# Editing a nanobody against a hypersensitive response-inducing protein

A lysine stood out among the mostly small side chains of this binding site, offering a positive charge from one of the strands. It belonged to the target, a hypersensitive response-inducing protein from the leotiomyceta fungi, and the binder was a nanobody. All structures and binding outcomes described here were computed rather than measured.

Target sequence: MKFSAVALFAAAASATAIFKVSDFTAACIAHSAQCSYEFNLASTSTGETTGVSCSAQVTSDGSLPAVTDGTCKESSRTWTVTKNDDGSLVLTASQQATPSSSSTGSHTIAASELEFQQTGASTQQVYTGAAAFVLTS

Starting nanobody: QVQLAETGGGLVQPGGARTLSCAASESLFGFAFVGWYRQAPGKPRELVAEIFPGGIINYGDSLKGRFTISRDNAANTVNLQMNNLAPEDTALYYCNALDARPPDSRYYWGQGTQVTVSS

Predicted structure:
């Protein structure tokens, strides 16, 4: 009986960096039906440090909403936020790489990085995690 | 205020090797996007390599496996190993860090270290 210890090299789950997000904020606004996402989005393929400004303000119930049609100022880059059942959010961004293909990256915001805060009688969800992160494929 | 200091520059012969180090005045590199950039006279600054929290690495297109970026947490440094150097690698090399710790992200730049490749 032979047991070869085949070392399965799990390829280090080497995600590919597609975008850098910086100055990331996400919060529902106290005493308002509005929540906002704001961030800077920079491509890793160009080494740019000055990216494009991306934002959305969306009506919600005090919790951070999904975003299906996110846009960026003076840019064709698009983004979405998907809500998972476990309370986490997935930020996804895309940019057209060729006429027939796009570069897409994503990052999961853990539920532990989202806190409900109380301001007087208002309760609103706020992102409290890192202000910058990488969107990977 | 975080300060970055580059070391390891100097004169090197073609085909030679160099290791550049970027040291931070505070322990930040576990939380930061750290990059090496270079600028040759009369040319725009270009990305050489960057390393992200969690160890994801991105290299500039012109390097083609000759350069390696690494983080040394014990030394609180981010290093750039440069091999098979050529005259076109002559430039001022800068370290950059984007501190991702909340509430805001902050960029820090070093003053640069000169690498000169000459026959």
């Amino acid at each position: 009986m032979k047991f070869s210890a085949v070392a399965l090299f799990a390829a280090a789950a080497s995600a590919t960096a597609i975008f850098k997000v910086s100055d990331f904020t996400a919060a529902c606004i106290a005493h308002s039906a509005q929540c906002s996402y704001e961030f800077n989005l920079a491509s890793t393929s160009t080494g740019e440090t000055t990216g494009v400004s991306c934002s959305a303000q969306v009506t919600s119930d005090g919790s951070l909403p999904a975003v299906t049609d996110g846009t960026c100022k003076e840019s064709s880059r698009t983004w979405t936020v998907t809500k998972n059942d476990d309370g986490s959010l997935v930020l996804t961004a895309s940019q057209q790489a060729t006429p027939s293909s796009s570069s897409t990256g994503s990052h999961t915001i853990a539920a532990s990085e989202l806190e409900f805060q109380q301001t007087g009688a208002s309760t609103q969800q706020v992102y409290t995690g890192a202000a910058a992160f990488v969107l990977t494929s | 205020q975080v300060q970055l200091a580059e070391t390891g520059g100097g004169l090197v012969q073609p085909g030679g090797a160099r290791t550049l180090s970027c040291a931070a005045s505070e322990s930040l590199f576990g939380f930061a996007f750290v990059g090496w950039y270079r600028q040759a006279p009369g040319k725009p600054r270009e990305l050489v390599a960057e390393i992200f929290p969690g160890g994801i690495i991105n290299y500039g297109d012109s390097l083609k496996g000759r350069f390696t970026i690494s983080r040394d947490n014990a030394a609180n440094t981010v290093n750039l190993q440069m091999n098979n150097l050529a005259p076109e690698d002559t430039a001022l090399y800068y370290c950059n860090a984007l501190d991702a710790r909340p509430p805001d992200s902050r960029y820090y730049w070093g003053q640069g270290t000169q690498v000169t490749v000459s026959s």

Residues were numbered sequentially along each chain, not by an antibody scheme. In the starting model, binder E50 formed a salt bridge with that lysine, target K20, while binder F33 and F52 lay against it. Binder N58 hydrogen-bonded to the backbone of target T44, and the CDR3 loop reached target D23, T49 and the stretch around A131. Each variant was built on and compared with the best design so far, called the reference.

## A32L

The A32L variant was predicted to bind the target more tightly than the starting design, and it became the reference. Neither alanine nor leucine held a steady target contact at this CDR1 position, so the contacts did not explain the gain.

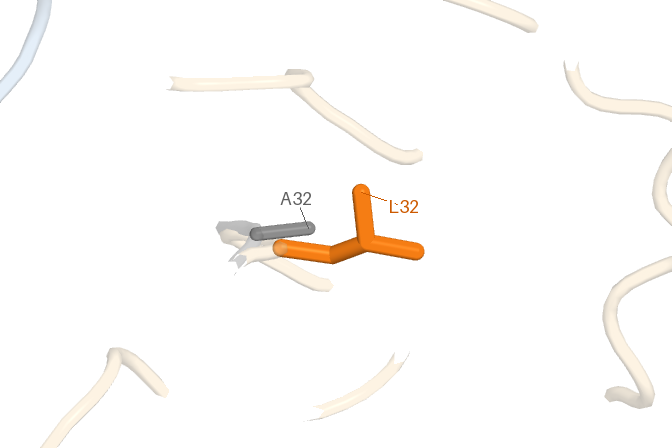
A32L, with no target residue near enough to draw; close-ups show the old side chain in gray, the new one in orange and target residues in blue. Throughout, dashed lines are the polar contacts of just the one model drawn; the text follows the consensus of the predictions, so the two can differ.

## F33S and D104S

Modelled with the target, the variant carrying F33S and D104S seemed a stronger binder, and both edits were kept. In CDR1, F33 had rested against target K20, A132 and F133, whereas serine made no lasting contact. Neighboring binder L32 now settled onto target A132 and F133, and framework Y37 gained a hydrogen bond to the backbone of target G47.

In CDR3, D104 had placed a negative charge near target D23, while neutral serine only brushed target D23 and A131. Relief of that repulsion, room for the leucine, or both may have helped; the edits were not tested separately.

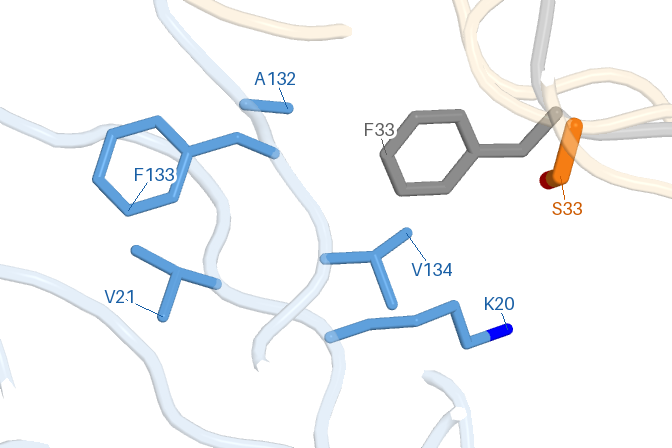
F33S with target K20, V21, A132, F133 and V134.

## P103R

P103R gave a likely poorer binder in the predictions and was set aside. The CDR3 proline had grazed target A131, and arginine made only glancing contact with target D23, T25 and A131. Although binder Y37 gained packing against target G47, binder A100 lost its backbone hydrogen bond with target A131, and binder L98 and S105 lost their packing on target A132 and A131, respectively. In this reference, proline's rigidity may have helped position the surrounding loop.

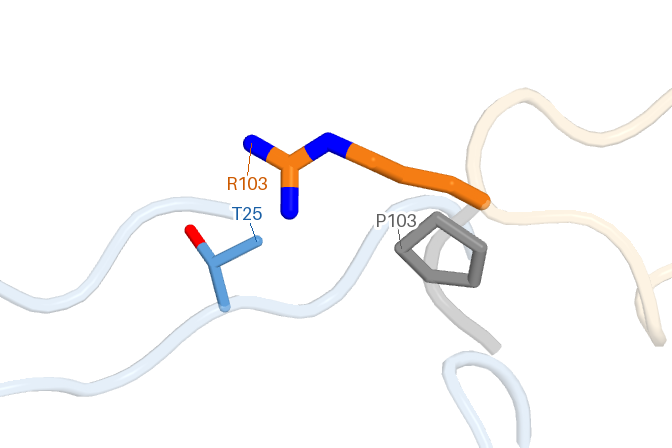
P103R with target T25.

## L32A

The L32A variant was predicted to bind less tightly than the reference, so leucine stayed. Alanine gave up the contacts with target A132 and F133, and binder Y37 lost its hydrogen bond to target G47. New packing of binder L98 against target K20 apparently did not compensate. A methyl group was probably too short to cover this nonpolar patch.

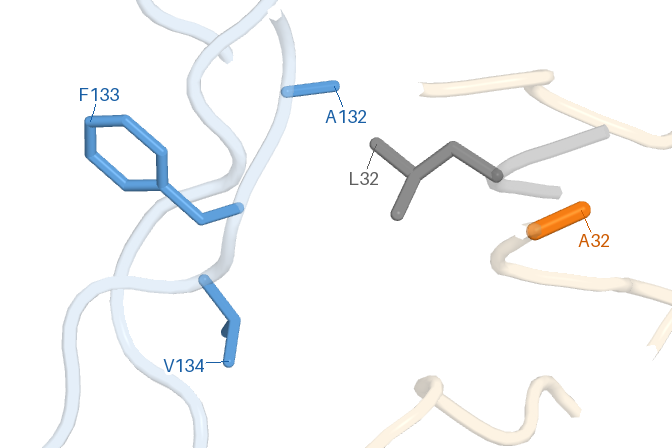
L32A with target A132, F133 and V134.

## I56M, S105P and Y107Q

In the model, the variant with I56M, S105P and Y107Q appeared a far weaker binder and was dropped. It could not be placed reliably on the target, leaving its contacts unknown. In the reference, I56 in CDR2 had lain against target A15 and A17, while in CDR3, S105 had hydrogen-bonded to target D23 and Y107 had covered target T49. Proline lacks both serine's hydroxyl and a backbone NH, making it a plausible cause, but any of the edits could have contributed.

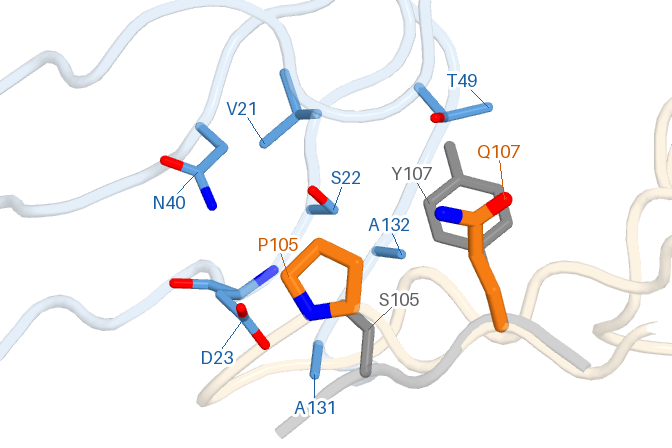
S105P and Y107Q, laid onto the reference pose, with target V21, S22, D23, N40, T49, A131 and A132.

## L32E and P102Y

L32E and P102Y gave a design expected to bind much more poorly, and neither was retained. No dependable arrangement of the complex emerged. Glutamate put a charge where leucine had met target A132 and F133, and burying a charge on a nonpolar surface is usually costly. Tyrosine added bulk where the CDR3 proline had skimmed target G129, A130 and A131. Either could have caused the decline.

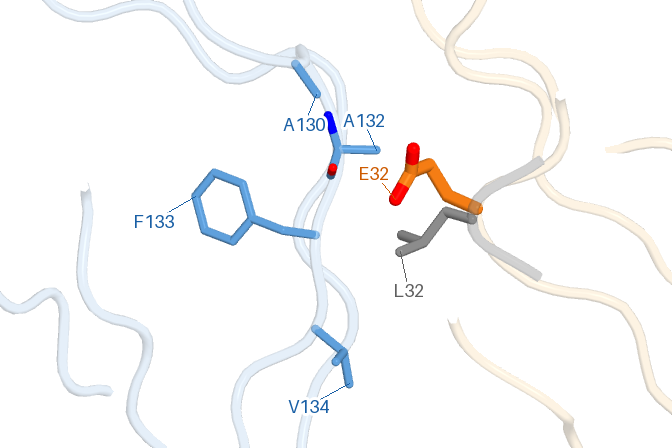
L32E with target A130, A132, F133 and V134.

## N58Y

The N58Y variant was predicted to bind far less tightly and was discarded. The CDR2 asparagine had nestled against target T44 and hydrogen-bonded to its backbone. With tyrosine, the binder's placement became uncertain. The large ring probably could not fit where the short amide had made that bond.

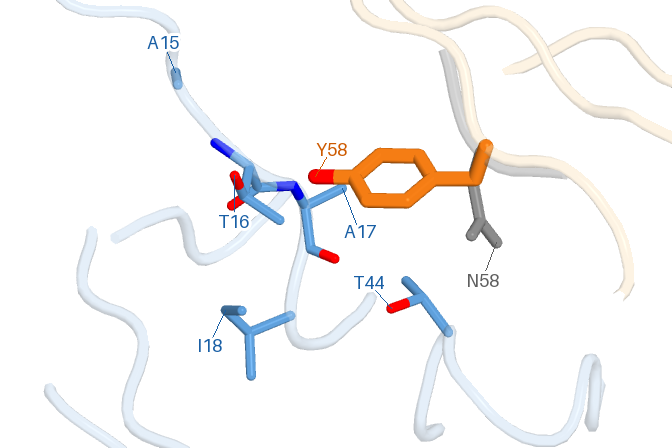
N58Y, laid onto the reference pose, with target A15, T16, A17, I18 and T44.

## L32A and A100N

As modelled, the variant combining L32A and A100N looked a much weaker binder, and the reference stood. Its position on the target was unresolved. L32A alone had already cost the packing on target A132 and F133. In CDR3, A100 had sat against target A132 while bonding backbone to backbone with target A131. The steeper decline here suggested that asparagine fitted this close approach poorly, at least without the leucine.

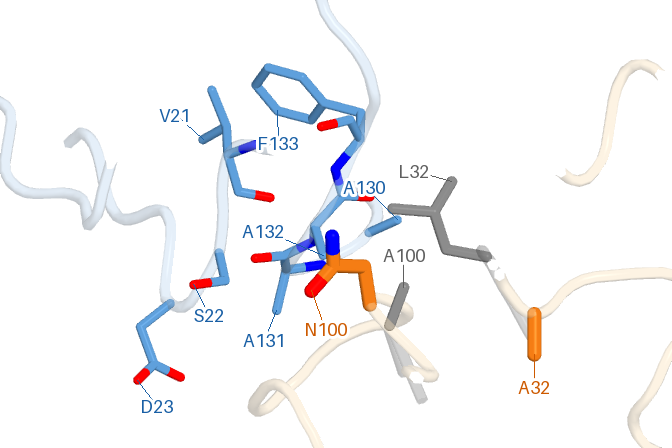
A100N and L32A, laid onto the reference pose, with target V21, S22, D23, A130, A131, A132 and F133.

## I56F

I56F yielded what was likely a far poorer binder by prediction, and isoleucine was retained. Phenylalanine kept the contact with target A15 but exchanged target A17 for T136, while binder W109 gained packing against target T49. The branched isoleucine may have fitted the small alanines better than a flat ring, though this shift hardly explained so large a loss.

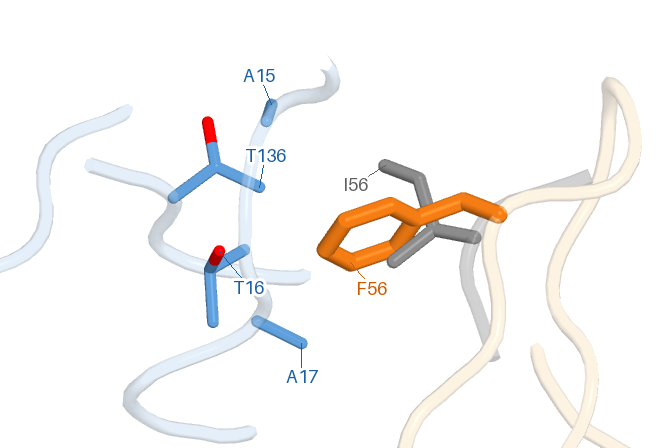
I56F with target A15, T16, A17 and T136.

## A100S

The A100S variant was predicted to bind about as tightly as the reference and was not adopted. Serine preserved both the backbone hydrogen bond with target A131 and the packing against target A132. Its hydroxyl seemed small enough to be tolerated but found no new target partner.

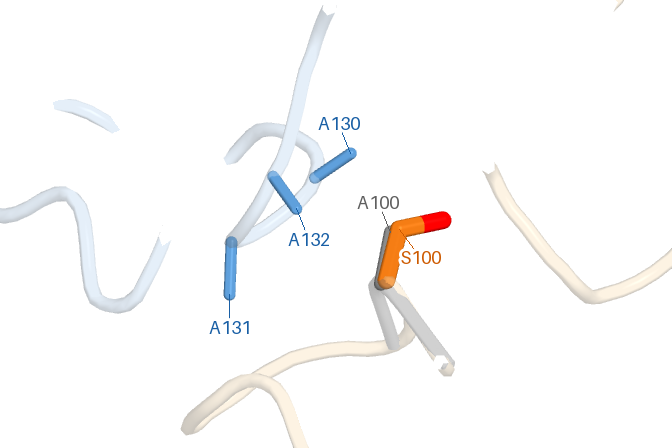
A100S with target A130, A131 and A132.

## P102T and S105Q

In the computed complex, the variant with P102T and S105Q seemed a far weaker binder and was rejected. Threonine, like the proline before it, made only faint contact. Glutamine kept a backbone hydrogen bond to target D23, leaned on target S22 and D23, and bonded to the backbone of target T49. However, serine's other hydrogen bonds to target D23 disappeared, as did its packing on target A131. The longer side chain may have traded a precise fit for less useful contacts, although P102T could have shared the blame.

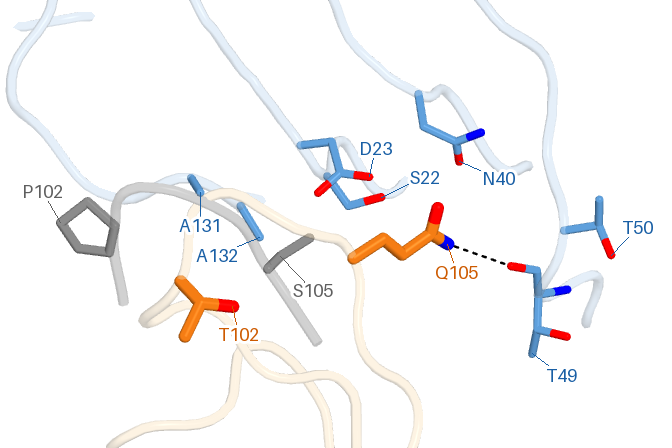
S105Q and P102T with target S22, D23, N40, T49, T50, A131 and A132.

## V34I, D99T and P103R

Together, V34I, D99T and P103R gave a likely better binder in the predictions, and it became the reference. Position 34 in CDR1 had no steady target contact before or after. In CDR3, T99 lightly touched target A132, where aspartate had made no steady contact, and R103 brushed target G129 as well as A131.

The backbone hydrogen bond with target A131 passed from binder A100 to R101. Binder Y37 gained packing on target G47, and the backbone of binder S105 lost its bond to target D23. These shifts suggested a resettled loop. Because P103R alone had been unfavorable, its effect probably depended on, or was outweighed by, the accompanying edits.

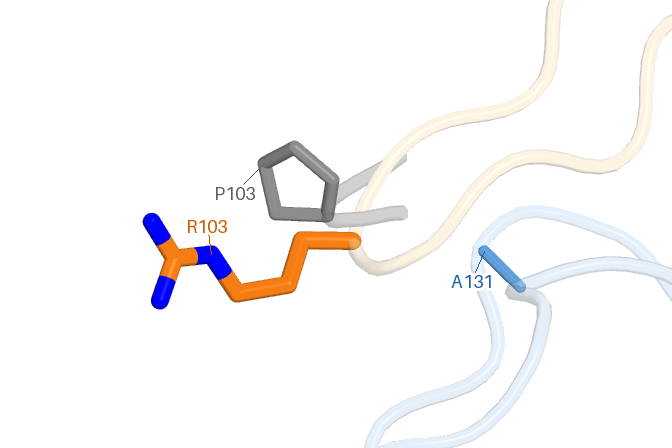
P103R with target A131.

## L32W

The L32W variant was predicted to bind far less tightly than the new reference and was not kept. Leucine had by now been in contact with target A132, F133 and V134, whereas tryptophan left no trustworthy model of the complex. With alanine apparently too small and tryptophan probably too bulky, the patch seemed to suit a medium-sized hydrophobic side chain.

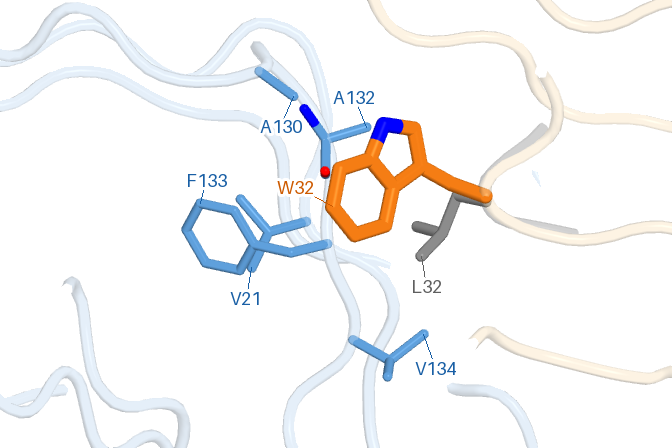
L32W with target V21, A130, A132, F133 and V134.

## N58S, P102F and Y107S

Modelled against the target, the variant bearing N58S, P102F and Y107S appeared a much weaker binder and was dropped. It found no convincing placement. The serines may have been too short to replace the bond from N58 to target T44 or the packing of Y107 on target T49. Phenylalanine may also have crowded the target loop from T128 to A131, which proline had only skimmed. These effects could not be separated.

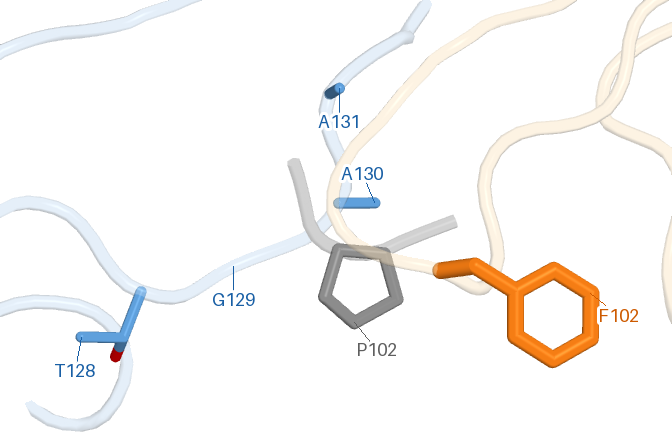
P102F with target T128, G129, A130 and A131.

## R103Y

R103Y left the binder likely on par with the reference in predicted binding, so arginine stayed. Tyrosine grazed target Y127 and T128 in addition to G129 and A131, but neither side chain engaged firmly. That loose association may explain why exchanging a positive charge for an aromatic ring mattered little.

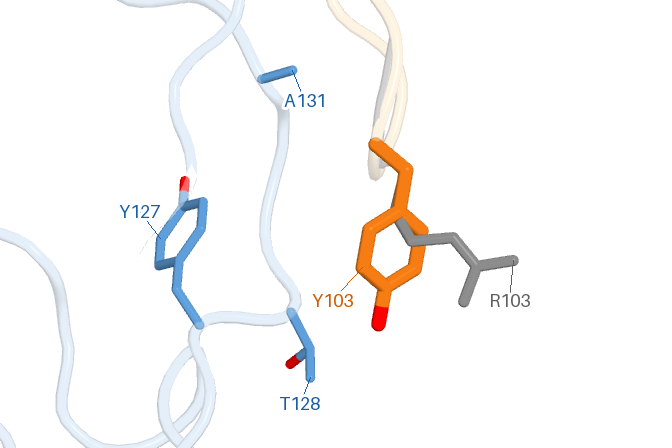
R103Y with target Y127, T128 and A131.

## N58L

The N58L variant was predicted to bind less tightly and was set aside. Leucine rested against target T44 but could not hydrogen-bond to its backbone. Elsewhere, framework L47 lost contact with target G47, and binder L98 gained contact with target K20. Since leucine is close to asparagine in size, the result pointed to the value of the polar amide.

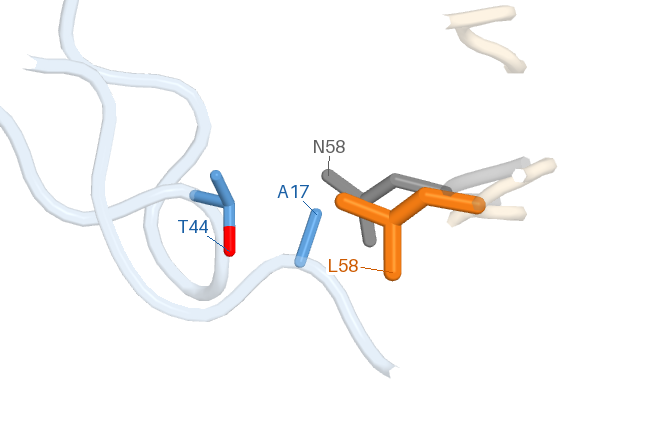
N58L with target A17 and T44.

## S105M

In the model, the S105M variant seemed a far weaker binder, and serine was retained. Serine had hydrogen-bonded to the side chain and backbone of target D23 while lying against target A131; with methionine, the binding geometry could not be established. Losing the hydroxyl and adding length probably both hurt, in keeping with the variants that carried proline or glutamine here.

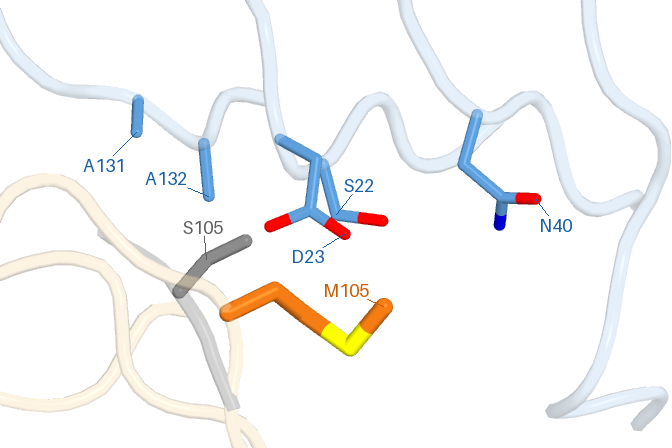
S105M with target S22, D23, N40, A131 and A132.

## The design with A32L, F33S, V34I, D99T, P103R and D104S

The best design overall carried these edits. It was predicted to bind far better than the starting nanobody, and its interface was modelled with confidence.

Final sequence: QVQLAETGGGLVQPGGARTLSCAASESLFGFLSIGWYRQAPGKPRELVAEIFPGGIINYGDSLKGRFTISRDNAANTVNLQMNNLAPEDTALYYCNALTARPRSSRYYWGQGTQVTVSS

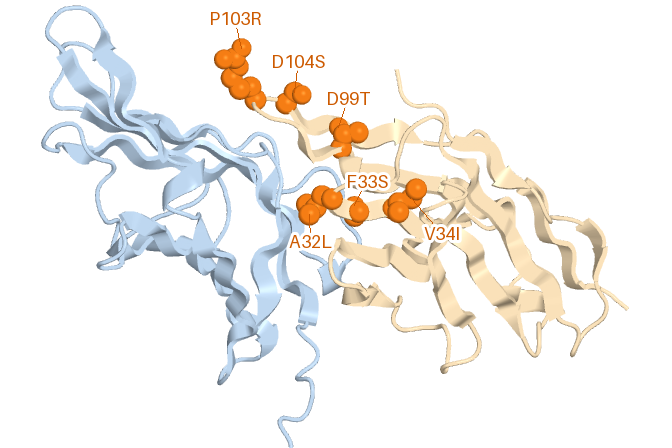
The whole final complex, with the target in pale blue, the binder in pale orange and side chains that differ from the start as orange spheres.

## What this target wanted from a binder

The predictions favored a medium-sized hydrophobic residue at binder position 32, with leucine covering target A132, F133 and V134. They also favored compact hydrogen-bonding side chains, with binder N58 facing the backbone of target T44 and binder S105 facing target D23. Isoleucine suited binder position 56, beside target A15, and alanine or serine suited position 100, where CDR3 approached the backbone of target A131. Serines at binder positions 33 and 104 helped as a pair, perhaps by freeing space and removing a negative charge near target D23.

Other contacts belonged to the final model but were never tested individually. Binder E50 paired with target K20, and binder F52 lay across target A17, K20 and V134. Framework Y37 and L47 met target G47, binder L98 met target S22 and A132, and binder Y107 covered target T49.

The predictions argued against aromatic rings at binder positions 32, 56 and 58, against shrinking L32, and against replacing the polar groups of N58 or S105 with hydrophobic ones. Replacements of binder P102 and Y107 appeared only in much poorer combinations, so keeping both was the cautious choice. Position 103, at the fringe of the interface, accepted arginine or tyrosine alongside V34I and D99T, but the closely fitted positions were best served by side chains of modest size.